A phenylalanine on a loop near the amino terminus is the most distinctive residue of this site on the target, a pentapeptide repeat-containing protein from Gloeobacterales. The rest of the site combines loops with helices bearing further aromatic and aliphatic side chains. The binder was a nanobody of 119 residues.

Target sequence: MQQPLAFDVRAFAARFLAQPAPDRLRTLQQLGLSRYSLFLTQMALTPANIVVAARFLGNPDRVKFPDLRGVELAGLDLSGVNWIRGDLSSADLHHCKLIRADLLFVRFDRANLSGADLGGATLNETRWSGTLVDGCHFGTGHGLTAAQRYDLQARGGQFAKGDFANAQP

Starting nanobody: QVKLQESGGGLVQPGGSLRLSCASSVPLSNFNAFGWYRQAPGKQRELVAGILGKSFTLYADSVKGRFTISRDDAKNTVFLQMNSLTTEDTAVYYCNAYRKVRGKEQNYWGQGTQVTVSS

In silico complex, binder last:
Amino acid sequence: MQQPLAFDVRAFAARFLAQPAPDRLRTLQQLGLSRYSLFLTQMALTPANIVVAARFLGNPDRVKFPDLRGVELAGLDLSGVNWIRGDLSSADLHHCKLIRADLLFVRFDRANLSGADLGGATLNETRWSGTLVDGCHFGTGHGLTAAQRYDLQARGGQFAKGDFANAQP
Amino acid sequence: QVKLQESGGGLVQPGGSLRLSCASSVPLSNFNAFGWYRQAPGKQRELVAGILGKSFTLYADSVKGRFTISRDDAKNTVFLQMNSLTTEDTAVYYCNAYRKVRGKEQNYWGQGTQVTVSS
């Protein structure tokens, strides 16, 4: 049995993730993926991250919104990241800084955001089914519904005062 | 219809050099990536060198520093420069072109060209 006979973009993804950030940035620029450089240049070389990077490198002209399912980004400073309409389901984001990130329409289903900092992030239309948020700082929770704030706080999420004055448990 | 035709193989002494060419019947810009693979008798086909986009290259450890993949879009041709050849490089070399169209991966293969490294 001859395997693999077909081109495997994961080999390129592994090489990409083995490179220092400036080299990654040059590759992303050549492929038209510079808008995703903040996280693609910081991603560690892991089996999960190879799968994720391959989604971007394998069809760069067709990447519309980031597919980050299962990504491992724990502890990174990704403040200001634009993940609009991104899928972060099952992602490991514990202790990430996502300060002032644009997270409009992001799916965090089953993601680990424990200890993450989302202060000042835009959280409209986000999904949080099964998400771990113990110790996650939401700041004022801009864009979350009252029901979402209550639920996330019950799961150990932390909110700044002010927005809390009108909420009813 | 996409057609790929390899050329440039042959017999060479150890330490010698060869340049393989892979001519495409369509512009190279139709593809996301190209690769050179090789298959020695009784062995599995293995990736030797690849190029993603214009210049992001990948090499098998056994050829790193000795082989260089390149592309010339004006000639619709992908090249493999092979230097410091050894008998372990003896194989049939195949060109591959890769693209993804509406989520479907497409791979095109040439017929292969024989490289023989012998004293």

Both chains are numbered sequentially, without an antibody scheme. All structures and changes in binding came from computation, and none was measured.

In the starting model, the target's loop phenylalanine, Phe7, lay against the binder's Ala33 and Tyr98, while CDR2 covered the target helix carrying Phe12 and Arg15. Each mutant was compared with its parent, the best design up to that point.

## Mutant 1: CDR2 side chains

Leu52Asp, Phe56Glu and Leu58Tyr were introduced together. All three original residues touched the target's Phe12, and the binder's Phe56 also reached Arg15, Phe16 and Thr27. Once these mutations were in the sequence, predicted affinity was far lower. No reliable complex emerged. Carboxylates probably suited this largely nonpolar surface poorly, although no single mutation could be blamed.

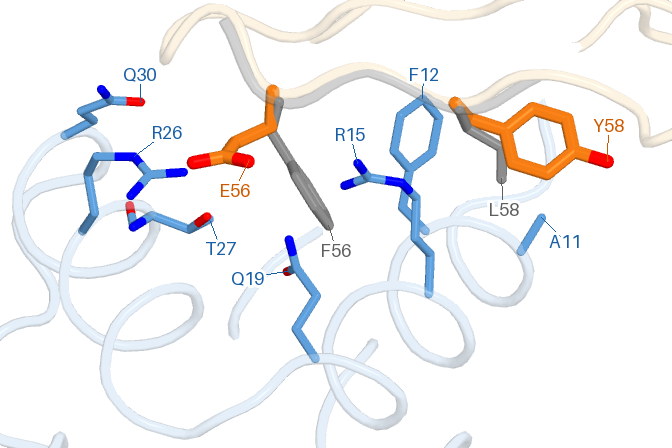
Leu58Tyr and Phe56Glu overlaid on the parent's pose near the target's Phe12, Arg15 and Thr27, with old side chains gray, new ones orange and target residues blue. Each close-up shows one of several predicted models, with close polar atoms joined by dashes; the text follows the consensus of the predictions, so the two can differ.

## Mutant 2: Position 32

Asn32Arg replaced a CDR1 residue that only grazed the target's Gly58. The model indicated improved binding, and this mutant became the parent. The arginine hydrogen-bonded to the target backbone at Leu31, Leu57 and Asn59 and rested against Leu31, Gly58 and Pro60, while the binder's Tyr98 gained contact with Val9. Fuller engagement of the target around Pro60 plausibly helped.

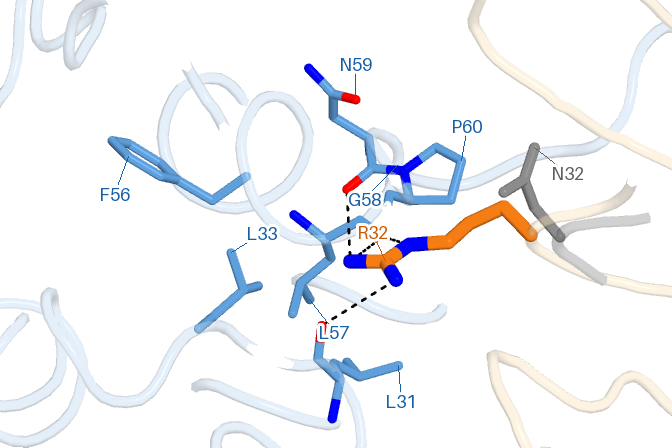
Asn32Arg beside the target's Leu31, Leu57, Gly58, Asn59 and Pro60.

## Mutant 3: Position 52

Leu52Ala shortened a side chain that now lay among the target's Phe12, Leu31 and Leu57. This variant was predicted to bind much less tightly than the parent and could not be placed with confidence. A methyl group presumably could not fill the hydrophobic space that leucine had occupied.

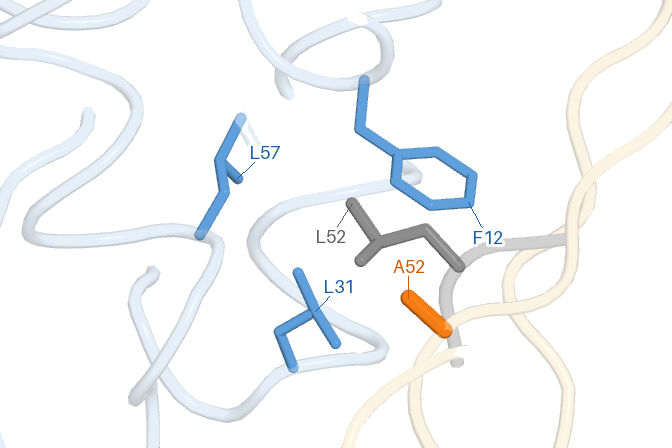
Leu52Ala with the target's Phe12, Leu31 and Leu57.

## Mutant 4: Position 58

Leu58Arg altered the binder residue resting on the target's Ala11, Phe12 and Arg15. With arginine in place, computed affinity fell sharply, and the binding geometry was uncertain. The likely cause was a long, charged side chain on a nonpolar patch, close to the like charge of Arg15.

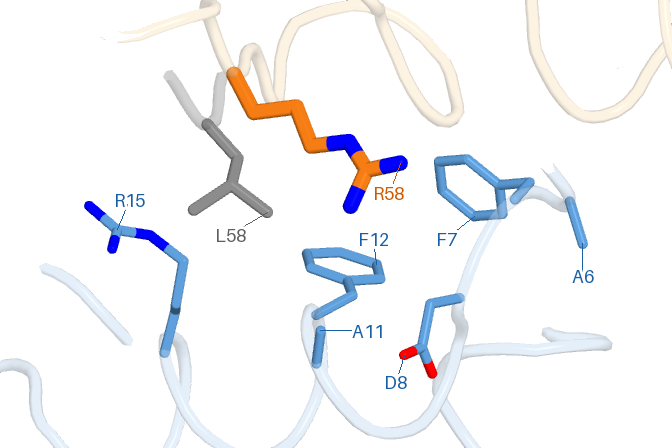
Leu58Arg near the target's Ala11, Phe12 and Arg15.

## Mutant 5: Position 33

Ala33Gly removed a CDR1 methyl group that pressed against the target's Phe7. Modelling returned stronger binding, and the mutation was carried forward with Arg32. Glycine hardly met the ring, but the binder's Leu52 now packed against it. Removing the methyl may have let Phe7 settle closer to that leucine.

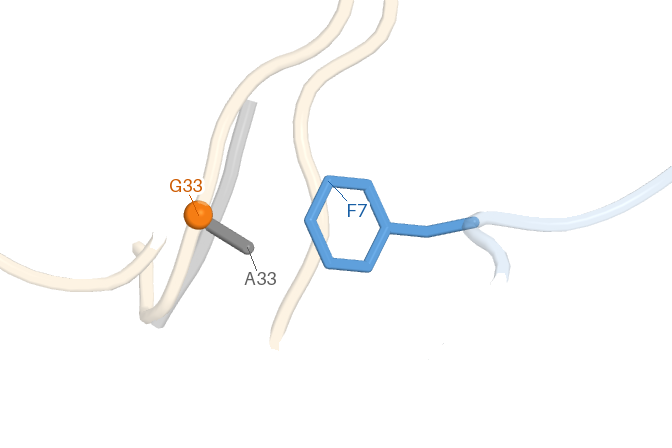
Ala33Gly beside the target's Phe7.

## Mutant 6: Position 102

Arg102Gly removed a CDR3 side chain with no persistent target contact. The variant was expected to bind about as tightly as the parent, which was retained. Glycine also stayed clear of the target, consistent with a position outside the interface, although the binder's Trp109 picked up contact with Pro4.

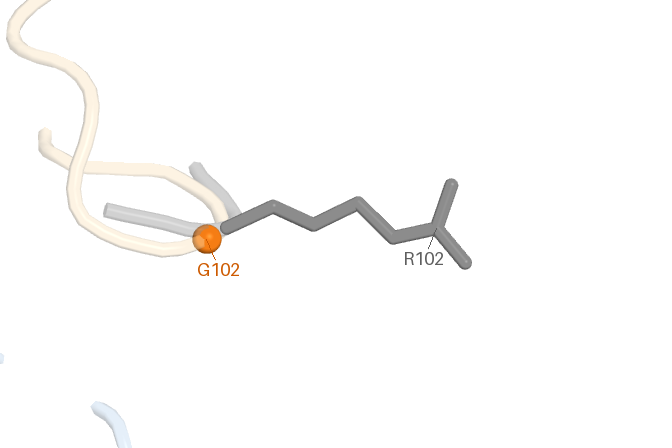
Arg102Gly, with no target residue near enough to be drawn.

## Mutant 7: Positions 34, 57 and 107

Phe34Tyr, Thr57Lys and Asn107Val were combined. In the parent, Phe34 brushed the target's Phe7, the Thr57 backbone hydrogen-bonded to Arg15, and Asn107 touched Ala6 and bonded to the Phe7 backbone. With all three present, predicted affinity was essentially unchanged, and none was kept. Tyr34 and Lys57 preserved the old contacts, Val107 lost the hydrogen bond, and the binder's Arg32 gained a salt bridge to Asp61. The lost bond was apparently either dispensable or compensated.

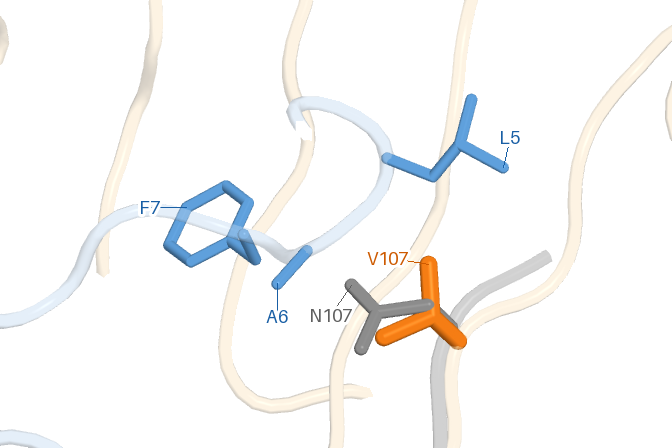
Asn107Val beside the target's Leu5, Ala6 and Phe7.

## Mutant 8: Position 58

Leu58Ile moved the branch point of the side chain contacting the target's Ala11, Phe12 and Arg15. The calculation showed little change in binding, so the parent stood. Isoleucine covered the same residues, though the binder's Thr57 lost its backbone bond to Arg15. The patch seemed to accept either aliphatic shape.

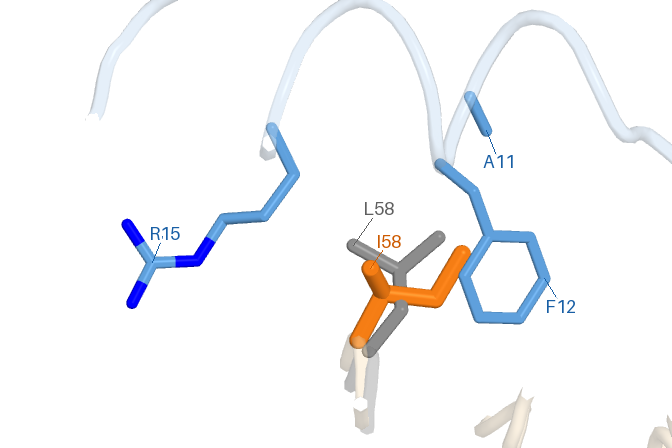
Leu58Ile against the target's Ala11, Phe12 and Arg15.

## Mutant 9: Positions 32, 51 and 56

This mutant carried Arg32Tyr, Ile51Trp and Phe56Gln. Arg32 had bonded to the target backbone and touched Pro60, Ile51 had skimmed Phe7 and Phe12, and the binder's Phe56 had covered Phe12, Arg15, Phe16 and Thr27. It was predicted to bind far more weakly than the parent, with no dependable pose. Crowding by the new rings and loss of aromatic packing at position 56 were both possible causes.

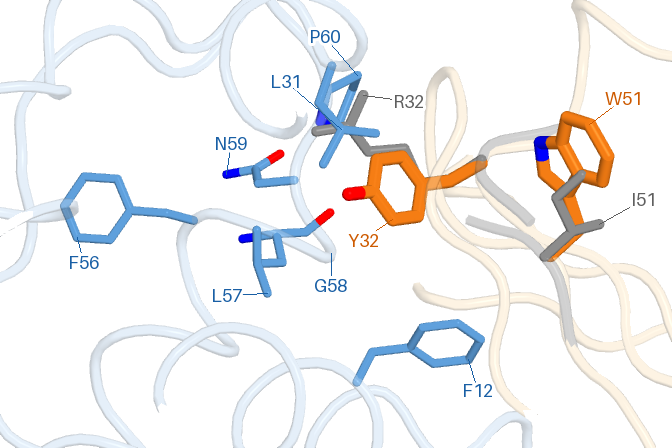
Arg32Tyr and Ile51Trp overlaid on the parent's pose near the target's Phe12, Leu31, Leu57 and Pro60.

## Mutant 10: Position 32

Arg32Thr shortened the residue that bonded to the target backbone at Leu31 and Leu57 and lay against Leu31, Gly58 and Pro60. After this substitution, computed affinity stayed about level, and arginine was retained. Threonine kept only the Pro60 packing, and the binder's Leu52 lost contact with Leu31. This suggested that touching Pro60 mattered more than arginine's hydrogen bonds.

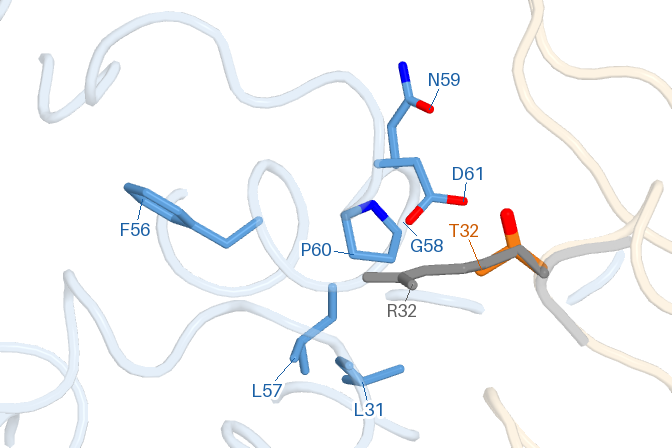
Arg32Thr near the target's Leu31, Leu57, Gly58 and Pro60.

## Mutant 11: Positions 53, 57 and 107

Gly53Ser, Thr57Asp and Asn107Ser changed a marginal contact with the target's Leu31, a backbone bond to Arg15, and the contacts with Ala6 and Phe7, respectively. The model reported severely impaired binding. Ser53 and Asp57 kept the earlier contacts, but Ser107 only brushed the target. The binder's Arg32 and Leu52 stopped packing against Leu31, and Arg32 lost its bond to Leu57. Mutants 7 and 10 had tolerated similar losses, so the contacts did not explain the size of the decline.

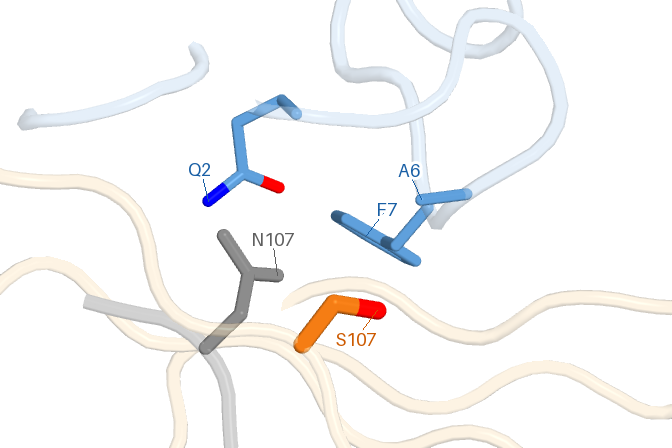
Asn107Ser near the target's Gln2, Ala6 and Phe7.

## Mutant 12: Position 56

Phe56Leu replaced the binder ring lying against the target's Phe12, Arg15, Phe16 and Thr27. The variant was predicted to bind less tightly than the parent. Leucine reached the same residues, but the binder's Leu58 lost Arg15, and Arg32 exchanged its Leu31 packing and Leu57 bond for a salt bridge to Asp61. A broad aromatic face probably fitted here better than a smaller aliphatic group.

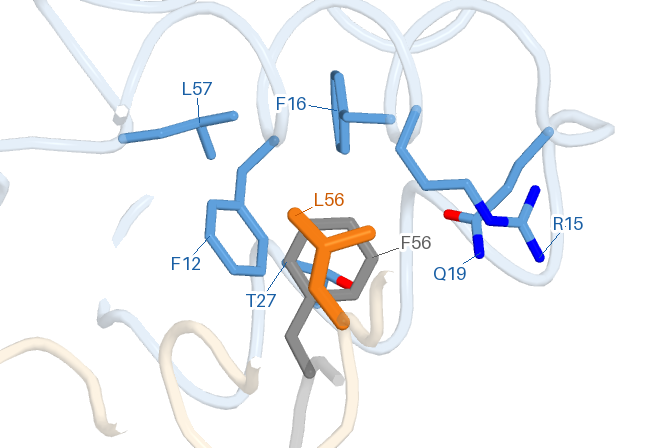
Phe56Leu among the target's Phe12, Arg15, Phe16 and Thr27.

## Mutant 13: Position 32

Arg32Lys kept the charge of the side chain engaging the target's Leu31, Leu57, Gly58 and Pro60. Once lysine was present, predicted affinity was lower. It formed a salt bridge to Asp61 in place of those contacts, and the binder's Leu52 lost Leu31. Charge alone seemed insufficient, perhaps because lysine, unlike arginine and threonine, did not rest on Pro60.

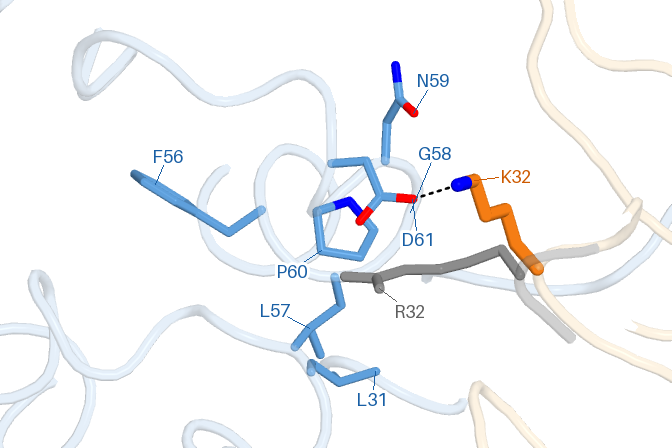
Arg32Lys near the target's Leu57, Pro60 and Asp61.

## Mutant 14: Positions 50, 58 and 100

Gly50Ala, Leu58Ile and Lys100Trp were made together. Gly50 had been at the edge of the target's Phe12, Leu58 on Ala11, Phe12 and Arg15, and Lys100 against Asn59. Modelled binding was much the same, and the parent was kept. Ala50 packed against Phe7 and Phe12, while Ile58 and Trp100 retained their predecessors' partners. The binder's Arg32 lost packing with Leu31 and Gly58, which may have offset any gain.

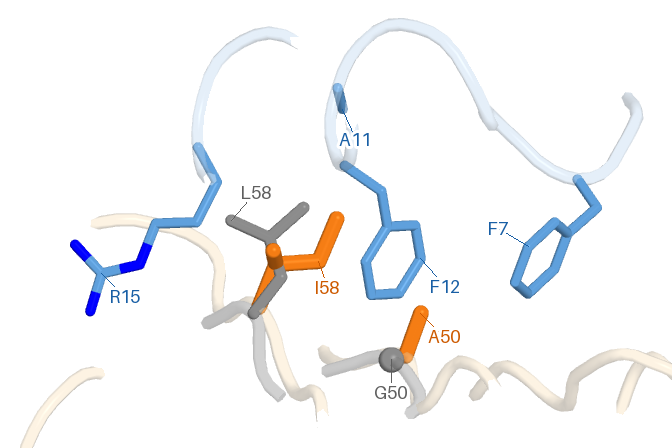
Leu58Ile and Gly50Ala beside the target's Phe7, Ala11, Phe12 and Arg15.

## Mutant 15: Positions 32, 35 and 107

Arg32Tyr was combined with Gly35Glu and Asn107Arg. Arg32 had engaged the target around Pro60, Gly35 had lightly touched Phe7, and Asn107 had bonded to the Phe7 backbone. The variant was expected to bind far less tightly than the parent, and its placement was unresolved. Large charged groups near Phe7 may have been disruptive, but the tyrosine, shared with mutant 9, could also have been responsible.

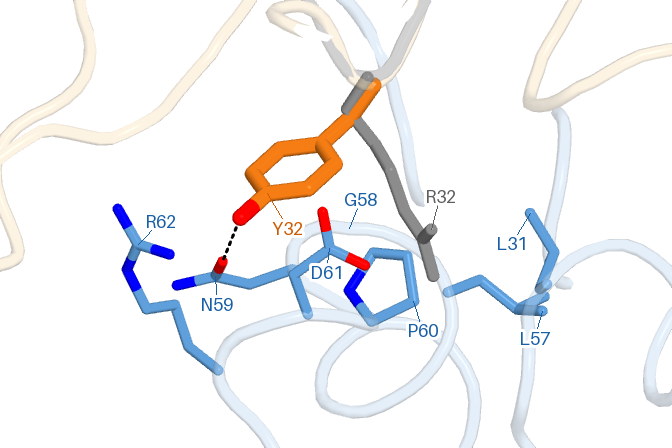
Arg32Tyr near the target's Leu31, Leu57, Asn59 and Pro60.

## Mutant 16: Positions 58, 100 and 106

Leu58Ile was combined with Lys100Val and Gln106Glu. Leu58 had contacted the target's Ala11, Phe12 and Arg15, and Lys100 its Asn59, whereas Gln106 had no stable partner. With these mutations in the sequence, computed affinity was higher, and this mutant became the parent.

The new residues kept the same contacts. Elsewhere, the binder's Arg32 and Tyr98 gained hydrogen bonds to the target backbone at Gly58, and Tyr37 at Asp8, although Arg32 no longer packed against Leu31. The binder may have seated slightly differently. Leu58Ile alone had made little difference, which pointed to the CDR3 mutations or the combination without isolating either.

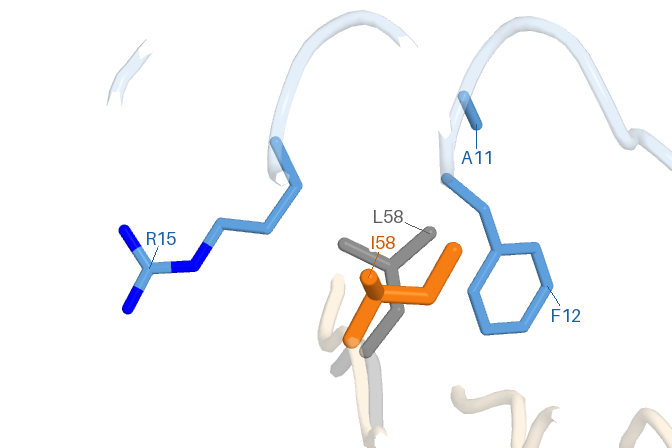
Leu58Ile with the target's Ala11, Phe12 and Arg15.

## Mutant 17: Positions 33, 52 and 107

This mutant carried Gly33Asn, Leu52Asn and Asn107Pro. Gly33 had bordered the target's Phe7, Leu52 had packed among Phe7, Phe12, Leu31 and Leu57, and Asn107 had bonded to the Phe7 backbone. The prediction was greatly weakened binding, without a credible complex. A polar residue at position 52 was a likely contributor, given the result with alanine, but crowding at 33 or backbone restriction at 107 could not be excluded.

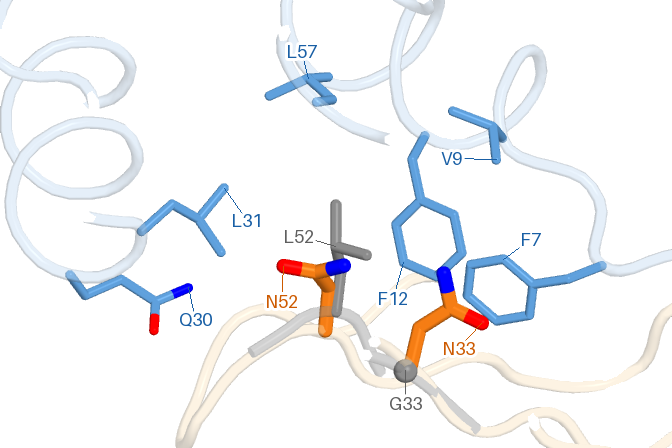
Leu52Asn and Gly33Asn overlaid on the parent's pose near the target's Phe7, Phe12, Leu31 and Leu57.

## Mutant 18: Position 103

Gly103Ser added a side chain to a CDR3 residue whose backbone hydrogen-bonded to the target's Asn59. The variant was predicted to bind about as tightly as the parent and was not adopted. The bond persisted, as might be expected of a main-chain interaction.

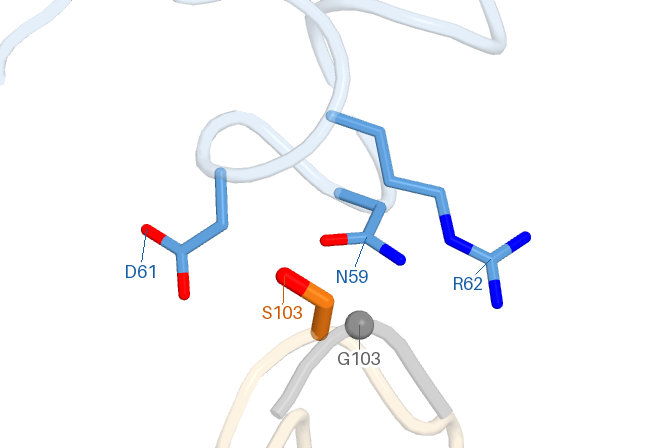
Gly103Ser near the target's Asn59, Asp61 and Arg62.

## The resulting design

Mutant 16 was the best design overall, carrying Asn32Arg, Ala33Gly, Leu58Ile, Lys100Val and Gln106Glu. It was predicted to bind far better than the starting nanobody, and its interface was modelled with confidence.

Final sequence: QVKLQESGGGLVQPGGSLRLSCASSVPLSNFRGFGWYRQAPGKQRELVAGILGKSFTIYADSVKGRFTISRDDAKNTVFLQMNSLTTEDTAVYYCNAYRVVRGKEENYWGQGTQVTVSS

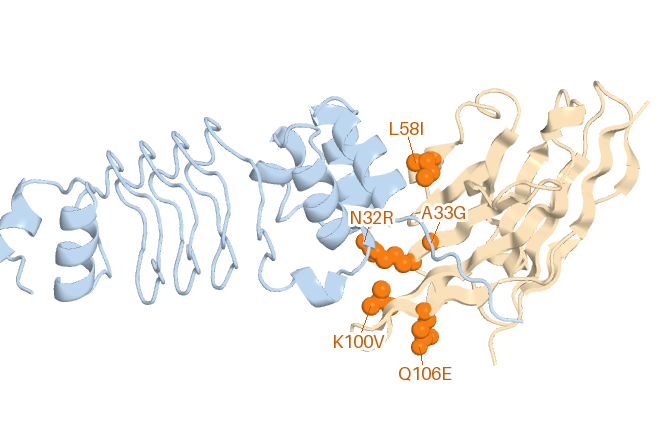
The final complex, with the target pale blue, the binder pale orange and side chains differing from the start shown as orange spheres.

The predictions favored a hydrophobic CDR2 face over the target's Phe12 and its neighbors. On the binder, this meant leucine at 52, phenylalanine in preference to leucine at 56, and leucine or isoleucine at 58. Glycine was favored over alanine at 33, beside the target's Phe7, and arginine or threonine at 32, where both reached Pro60. Around this core, the binder's Tyr37, Tyr98 and Asn107 hydrogen-bonded to the target backbone, although their individual contributions were untested. Val100 and Glu106 were favored only as part of a combination.

The predictions argued against alanine at binder position 52, arginine at 58 and lysine at 32. More tentatively, because the evidence came from combined mutations, they disfavored polar residues at 52 or 56, tyrosine at 32, and large charged groups beside the target's Phe7.